Side-chain replacements in a minibinder against a Brevibacillus XkdN-like protein

The binder covered a mostly helical surface of the XkdN-like protein from Brevibacillus, where hydrophobic side chains lay among charged and polar ones, with a few loop residues alongside. Every statement about binding here was inferred from predicted structures, and neither structures nor outcomes were measured.

Target sequence: MTDDLLKALLDADKKPEKEVPLKRFGTFRIRALDDQEIEDSQERATFGKTVDQTKKALIMIQKATIEPDWSHPDLLAKYETQDPVKVVEKTLLPGERIKLVSEILDLSGYDIGTAVDQVKN

Starting minibinder, 69 residues: SVEEAIREAEEFVDRAVSRIPPDSPYVALLRQFFRDFRDYSLEYGVDEEDLRDFLRYAMALYLEYEKSQ

Predicted starting complex, target first:
């Protein structure tokens, strides 16, 4: 094992963060989710034996978002809810949810494969 | 172009769905996922990163189907 690899392992950040530009809102900031957080998102979105994948995605976005604050009192009041996951649902367009979930998965180390173009490169 | 990105997204979803039994809820999910991407792309435009984000997430949903088997 090389000294560079060992040093990289010792210095590794547990929860990397990144910025994600959204066309309507400008820049969001997200962090990676660990296995427990993803499992929690799935469990909270499971009804019987069926996982509601839309709800799972909304919970993952709520957990991973550093900025904005989905629990901001003005947002909760706007949507007449005390549930920040409902704020995510009411605020974001489906295309914005796609972008955020995709970036959260990439940042969390899921090797799903990228578009065919990236493989060919 | 927006039209080319929508076509690539549709082709990917069609290919993924062809591997799934037609009565699976994942068929409906993936088709709705494409429609959401199309509608967003027509209104706000789309670049190559947006298409890659769609394909990544659609692939993640397909892999969830396989895992559930």
């Amino acid at each position: 094992m090389t000294d560079d690899l060992l040093k990289a392992l010792l210095d590794a950040d547990k929860k990397p963060e990144k910025e994600v530009p959204l066309k309507r809102f400008g820049t969001f900031r997200i962090r990676a989710l660990d296995d427990q957080e993803i499992e929690d998102s799935q469990e909270r979105a499971t009804f019987g034996k069926t996982v509601d994948q839309t709800k799972k995605a909304l919970i993952m976005i709520q957990k991973a978002t550093i900025e904005p604050d989905w629990s901001h009192p003005d947002l909760l009041a706007k949507y007449e809810t005390q549930d920040p996951v409902k704020v995510v649902e009411k605020t974001l367009l489906p295309g914005e949810r796609i972008k955020l979930v995709s970036e959260i998965l990439d940042l969390s180390g899921y090797d799903i494969g990228t578009a065919v173009d990236q493989v060919k490169n | 172009s927006v039209e080319e990105a929508i076509r690539e997204a549709e082709e990917f979803v069609d290919r993924a769905v062809s591997r799934i039994p037609p009565d699976s809820p994942y068929v409906a999910l993936l088709r709705q996922f494409f429609r959401d991407f199309r509608d967003y792309s027509l209104e706000y435009g789309v670049d190559e990163e947006d298409l890659r984000d769609f394909l990544r997430y659609a692939m993640a949903l397909y892999l969830e189907y396989e895992k559930s088997q």

Each trial made one replacement in the running best, initially the starting design.

Trial 1. D36F replaced a helix 2 aspartate that rested against target Pro94. Computed binding went down. Phe36 still met Pro94, but binder Tyr26 lost its hydrogen bond to target Gln53. The position may have suited a small polar group better than a ring.

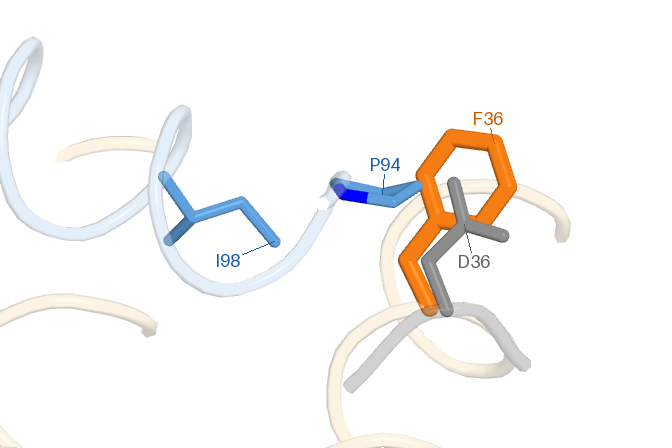
D36F near target Pro94 and Ile98, with the old side chain gray, the new one orange and target residues blue. These views use one predicted model apiece and draw its polar contacts as dashes; a bond that most other predictions lack is treated as absent in the text.

Trial 2. D50E lengthened a helix 3 aspartate that formed salt bridges with target Lys23 and Lys99. The replacement was predicted to diminish binding. Glu50 kept only the Lys23 bridge, suggesting that the extra methylene moved the charge out of position for Lys99.

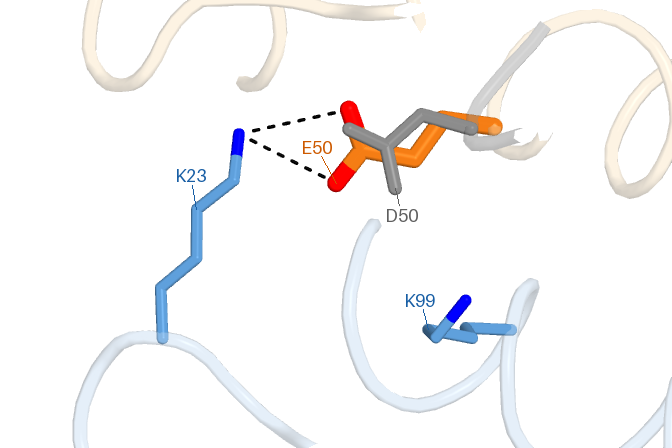
D50E with target Lys23 and Lys99.

Trial 3. E48F replaced a helix 3 glutamate that had no lasting contact with the target. The variant was predicted to bind worse. Phe48 made no lasting contact either, so the interface offered no explanation.

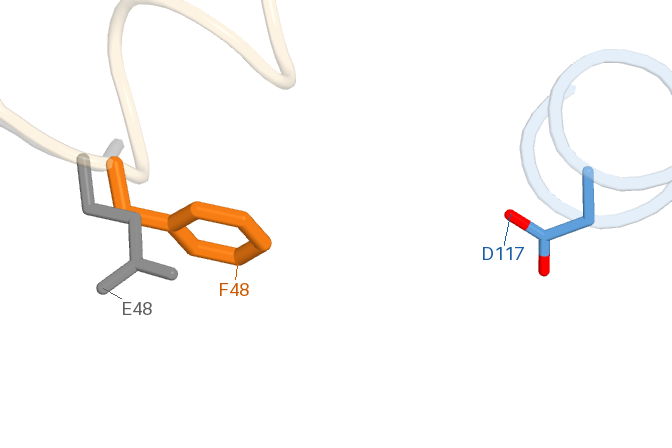
E48F with target Asp117.

Trial 4. F33D put an acid in place of a helix 2 ring that lay against target Ile98. Computed binding went up, and the variant became the running best. Asp33 only grazed Ile98, while binder Asp53 gained contact with target Glu103. Hydrogen bonds from binder Tyr26 to target Gln53 and from binder Tyr44 to target Lys23 disappeared. These mixed changes did not clearly explain the gain.

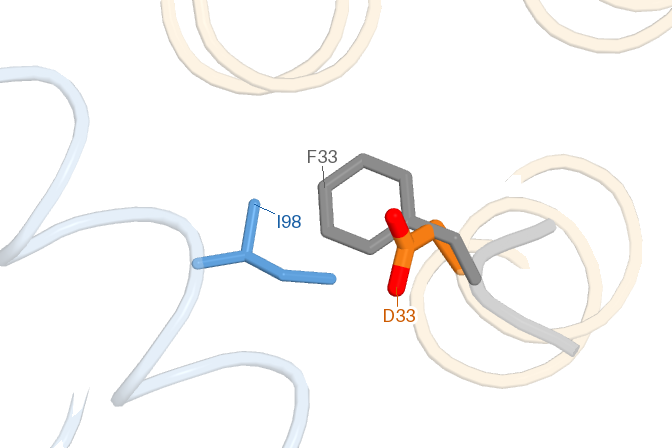
F33D with target Ile98.

Trial 5. D50E was repeated with Asp33 in place, where Asp50 still bridged target Lys23 and Lys99. This variant was predicted to bind far worse. Glu50 again lost Lys99, a likely cost that the restored backbone hydrogen bond between binder Tyr44 and Lys23 did not offset.

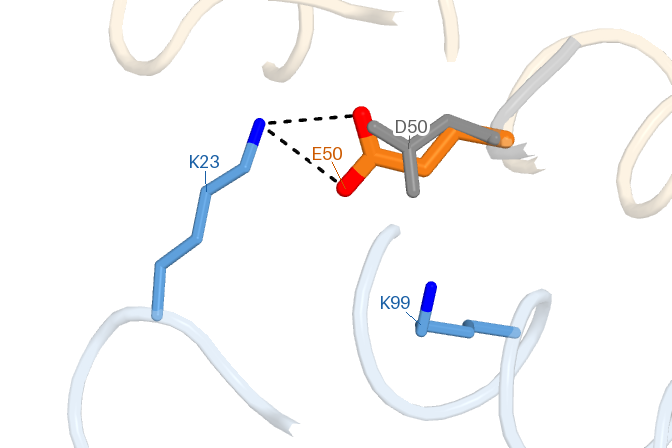
D50E on the Asp33 design, with target Lys23 and Lys99.

Trial 6. R19L replaced a helix 1 arginine that brushed target Val119. Predicted binding fell. Leu19 had no stable target contact, and because so little contact was lost, the cost may have come from removing a charge.

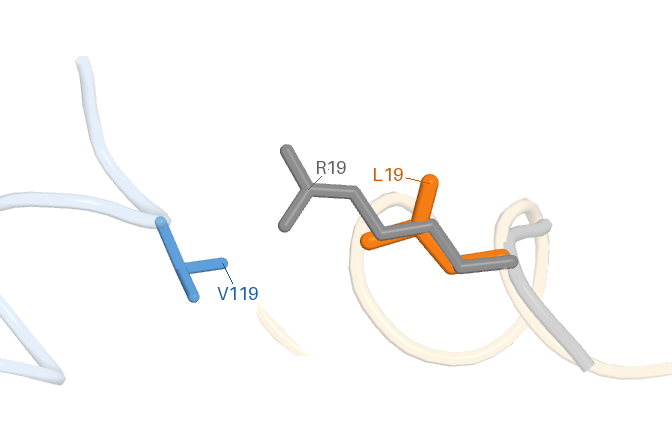
R19L with target Val119.

Trial 7. Y26A removed a helix 2 ring that by then only skimmed target Gln53. Computed binding dropped sharply. Ala26 had no persistent target contact. So faint a contact hardly explained the drop, and the ring may also have supported the binder's own fold.

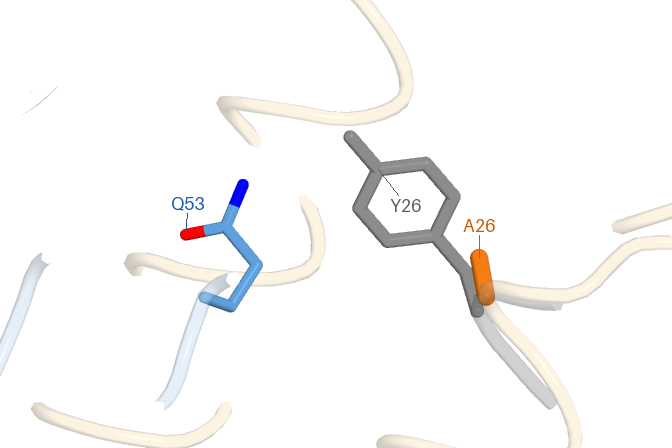
Y26A with target Gln53.

Trial 8. M59F changed a helix 3 methionine nestled against target Ile112, Ala115, Val116 and Val119. It was predicted to diminish binding. Phe59 met the same residues, and binder Glu8 gained contact with target Lys120. Flexible methionine perhaps fitted this hydrophobic patch better than a rigid ring.

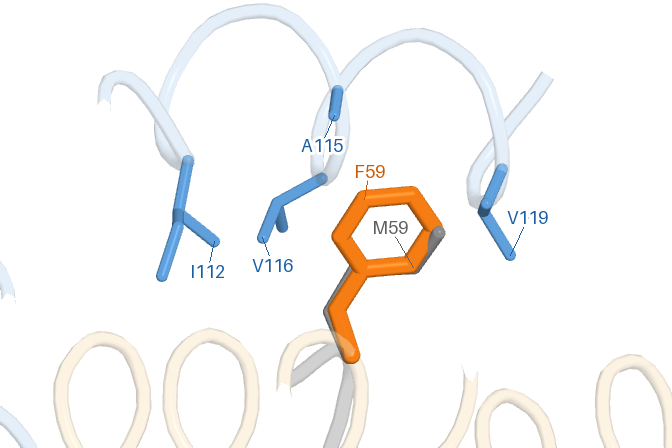
M59F with target Ile112, Ala115, Val116 and Val119.

Trial 9. L61N exchanged a helix 3 leucine lying against target Gln53 for a polar amide. Computed binding was about unchanged, and the running best kept leucine. Asn61 touched Gln53 only lightly, suggesting that close packing here contributed little.

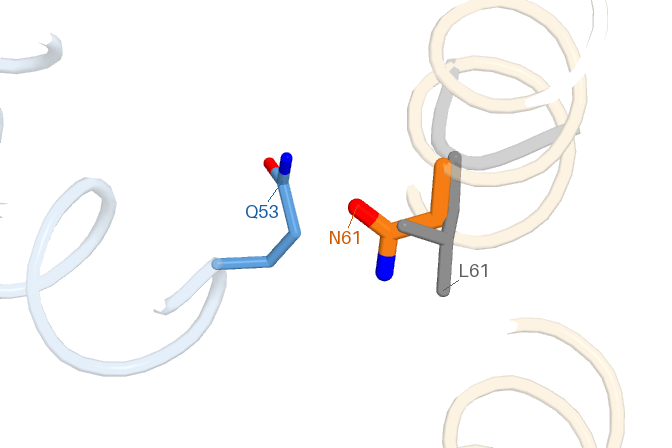
L61N with target Gln53.

Trial 10. R56N shortened a helix 3 arginine that hydrogen-bonded to target Ser102 and lay along Ser102, Asp106 and Ile112. The design was predicted to bind worse. Asn56 made only glancing contacts with target Ser102, Ile112, Gly113 and Val116, probably lacking the reach to replace arginine's interactions.

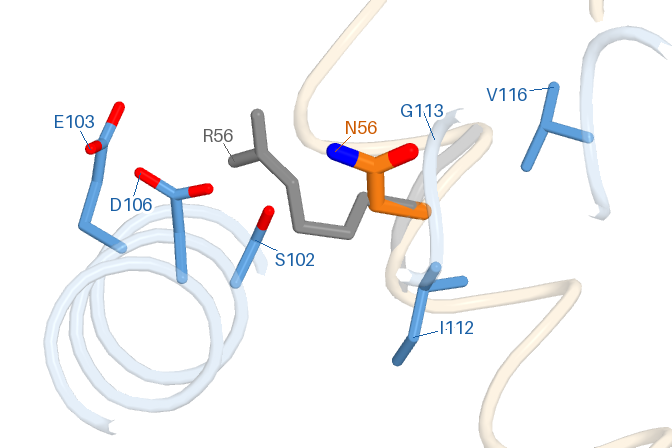
R56N with target Ser102, Asp106, Ile112 and their neighbours.

Trial 11. A5K added a charge at a helix 1 alanine with no sustained target contact. Computed binding declined. Lys5 did not engage the target either, although the hydrogen bonds lost in trial 4 returned. The contacts left the decline unexplained.

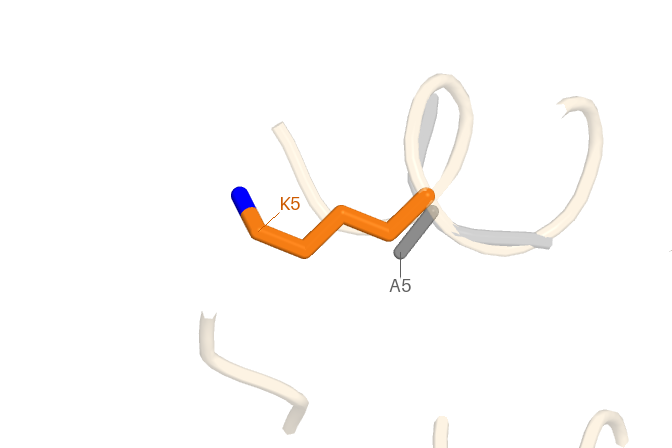
A5K, with no target residue near enough to be drawn.

Trial 12. D36W placed a bulky indole where aspartate met target Pro94. It was predicted to diminish binding greatly. Trp36 lay against both Pro94 and target Arg97, so broader contact was no guarantee of benefit. Together with trial 1, this suggested that aromatic bulk, or loss of the acid, was unfavourable here.

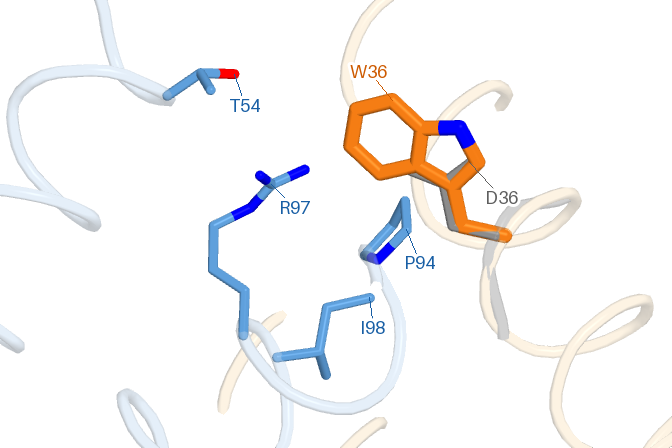
D36W with target Thr54, Pro94, Arg97 and Ile98.

Trial 13. F12R replaced a helix 1 ring that covered target Val116, Val119 and Lys120. Predicted binding held roughly level, and Phe12 stayed. Arg12 only brushed the valines, and binder Glu8 lost a salt bridge to Lys120. These helix 1 contacts appeared to matter little.

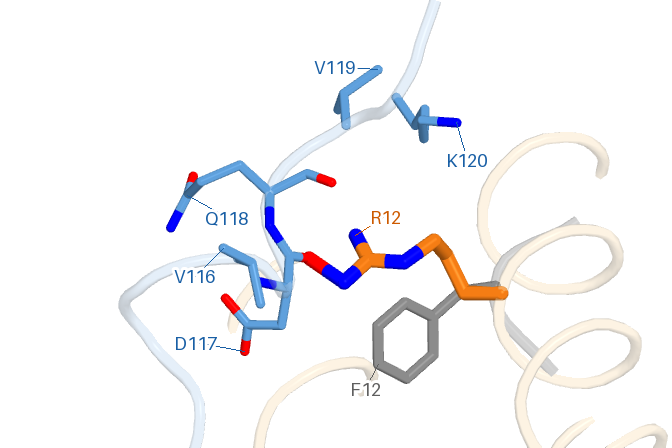
F12R with target Val116 through Lys120.

Trial 14. Y44F removed the hydroxyl from a helix 2 tyrosine resting on target Arg24 and Leu93. The variant was predicted to bind about equally well and was not carried forward. Phe44 preserved both contacts, which implied that the ring supplied them.

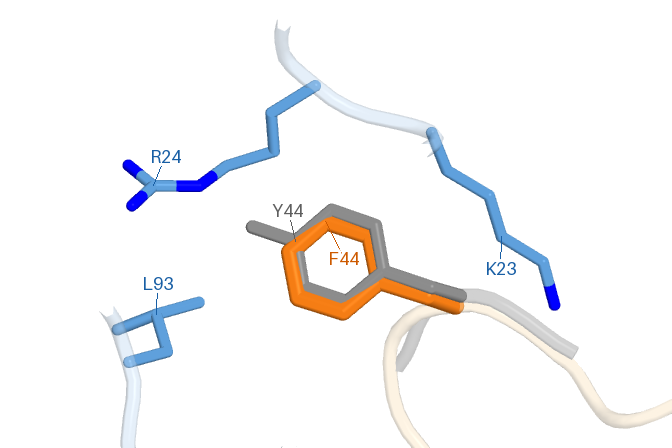
Y44F with target Lys23, Arg24 and Leu93.

Trial 15. D50W put tryptophan in place of the aspartate bridging target Lys23 and Lys99. The replacement was predicted to boost binding and joined Asp33 in the running best. Trp50 lay across target Gly95, Ile98 and Lys99. Binder Tyr44 shifted its packing from target Arg24 to Lys23 and regained its backbone hydrogen bond there, while binder Gly45 lost its own. Glycine leaves room on a helix surface, and covering that space with an indole plausibly outweighed the lost salt bridges. Glutamate had given up a bridge without such compensation.

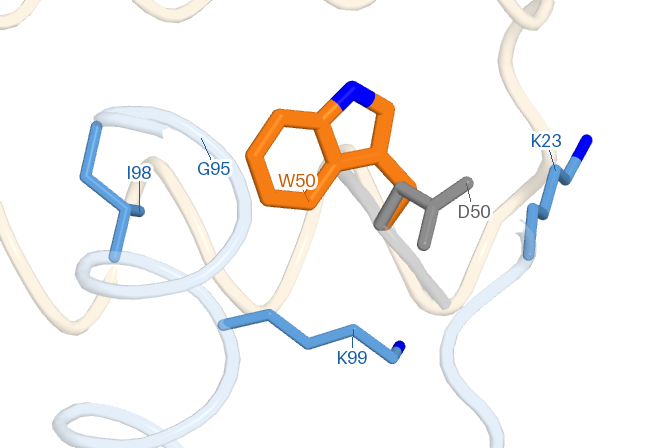
D50W with target Lys23, Gly95, Ile98 and Lys99.

Trial 16. A60Y enlarged a helix 3 alanine that just reached target Leu105 and Ile112. Computed binding rose, and this became the running best. Tyr60 settled against target Leu105 and Tyr110 and hydrogen-bonded to target Lys56. Elsewhere, binder Asp36 gained a salt bridge to target Arg97, and target Gln53 gained packing from binder Tyr26 and a hydrogen bond from binder Glu64. Binder Asp53 lost a hydrogen bond to target Ser102. Tyrosine probably filled space that alanine had left open while offering its hydroxyl to a polar partner.

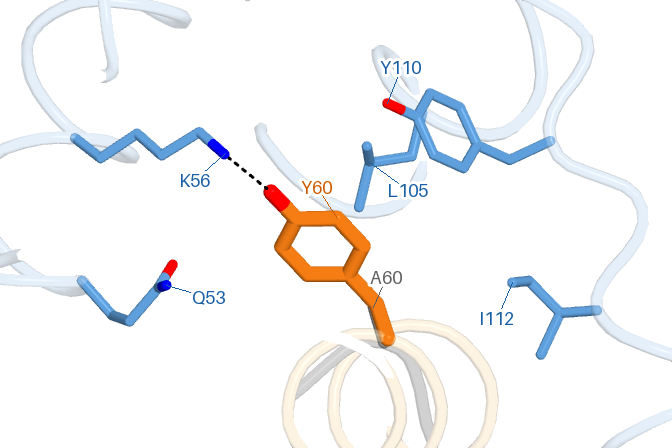
A60Y with target Gln53, Lys56, Leu105, Tyr110 and Ile112.

Trial 17. E64G removed a helix 3 glutamate that lay against and hydrogen-bonded to target Gln53 and formed a salt bridge with target Lys56. Binding was predicted to weaken. Gly64 kept none of these contacts, and binder Asp36 lost its bridge to target Arg97. The missing polar interactions were a likely cause, perhaps compounded by glycine's tendency to loosen helices.

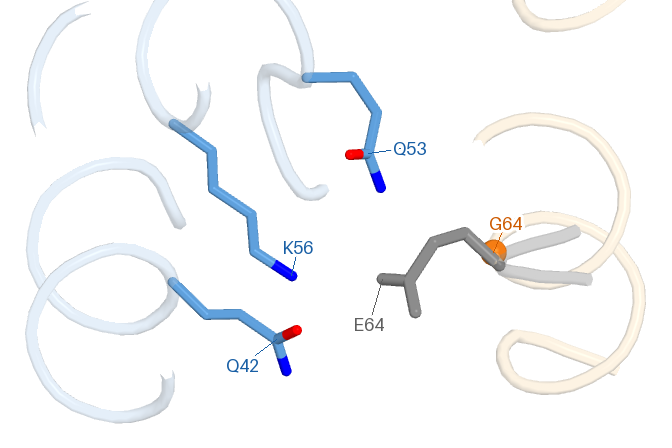
E64G with target Gln42, Gln53 and Lys56.

Trial 18. L63W enlarged a helix 3 leucine in faint contact with target Ile112. Computed binding stayed much the same, so leucine was retained. Trp63 rested on target Ile112 and Ala115, but extra coverage of a patch already served by binder Met59 apparently added little.

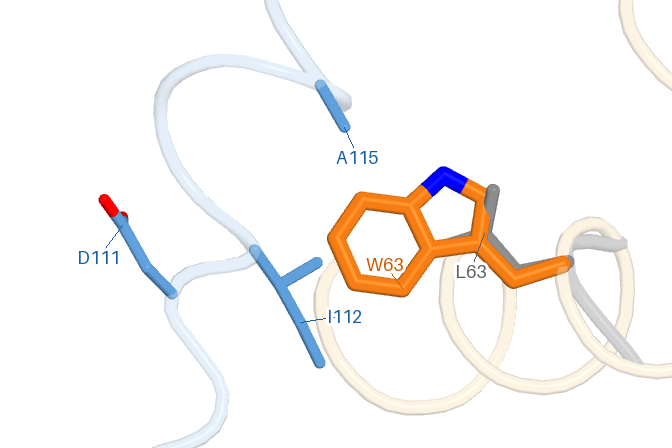
L63W with target Asp111, Ile112 and Ala115.

The best design overall came from trial 16 and carried F33D, D50W and A60Y. It was predicted to bind far better than the start, and its interface was modelled with confidence.

Final sequence: SVEEAIREAEEFVDRAVSRIPPDSPYVALLRQDFRDFRDYSLEYGVDEEWLRDFLRYAMYLYLEYEKSQ

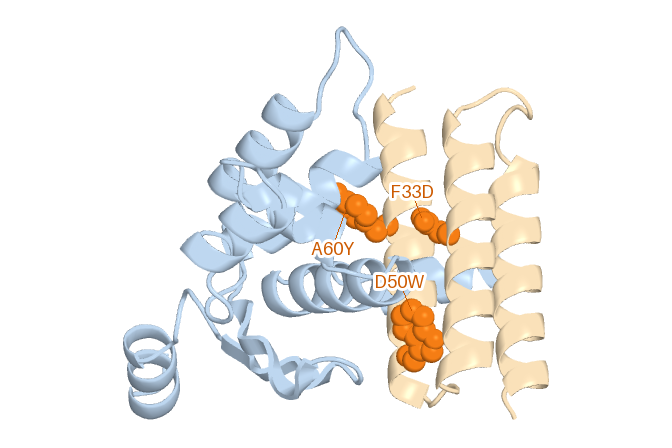
The final complex, with the target pale blue, the binder pale orange and the side chains from F33D, D50W and A60Y as orange spheres.

The predictions favoured an interface carried by binder helices 2 and 3. On helix 3, they preferred tryptophan at 50 over target Gly95, Ile98 and Lys99, tyrosine at 60 reaching target Leu105, Tyr110 and Lys56, and flexible methionine at 59 on the patch around target Ile112. Long charged side chains complemented these, with binder Arg56 engaging target Ser102 and Asp106, and binder Glu64 engaging target Gln53 and Lys56. On helix 2, they favoured tyrosine at 26 and small acids at 33 and 36, beside target Ile98, Pro94 and Arg97. Binder Leu29, Tyr40, Asp53 and Tyr57 also lined the interface but were never varied.

The predictions disfavoured aromatic rings at binder position 36, phenylalanine at 33 or 59, glutamate at 50, and shortened side chains at 26, 56 or 64. The replacements tried at 12, 44, 61 and 63 made little difference, whereas those at 5, 19 and 48 lowered computed binding despite having little or no contact with the target.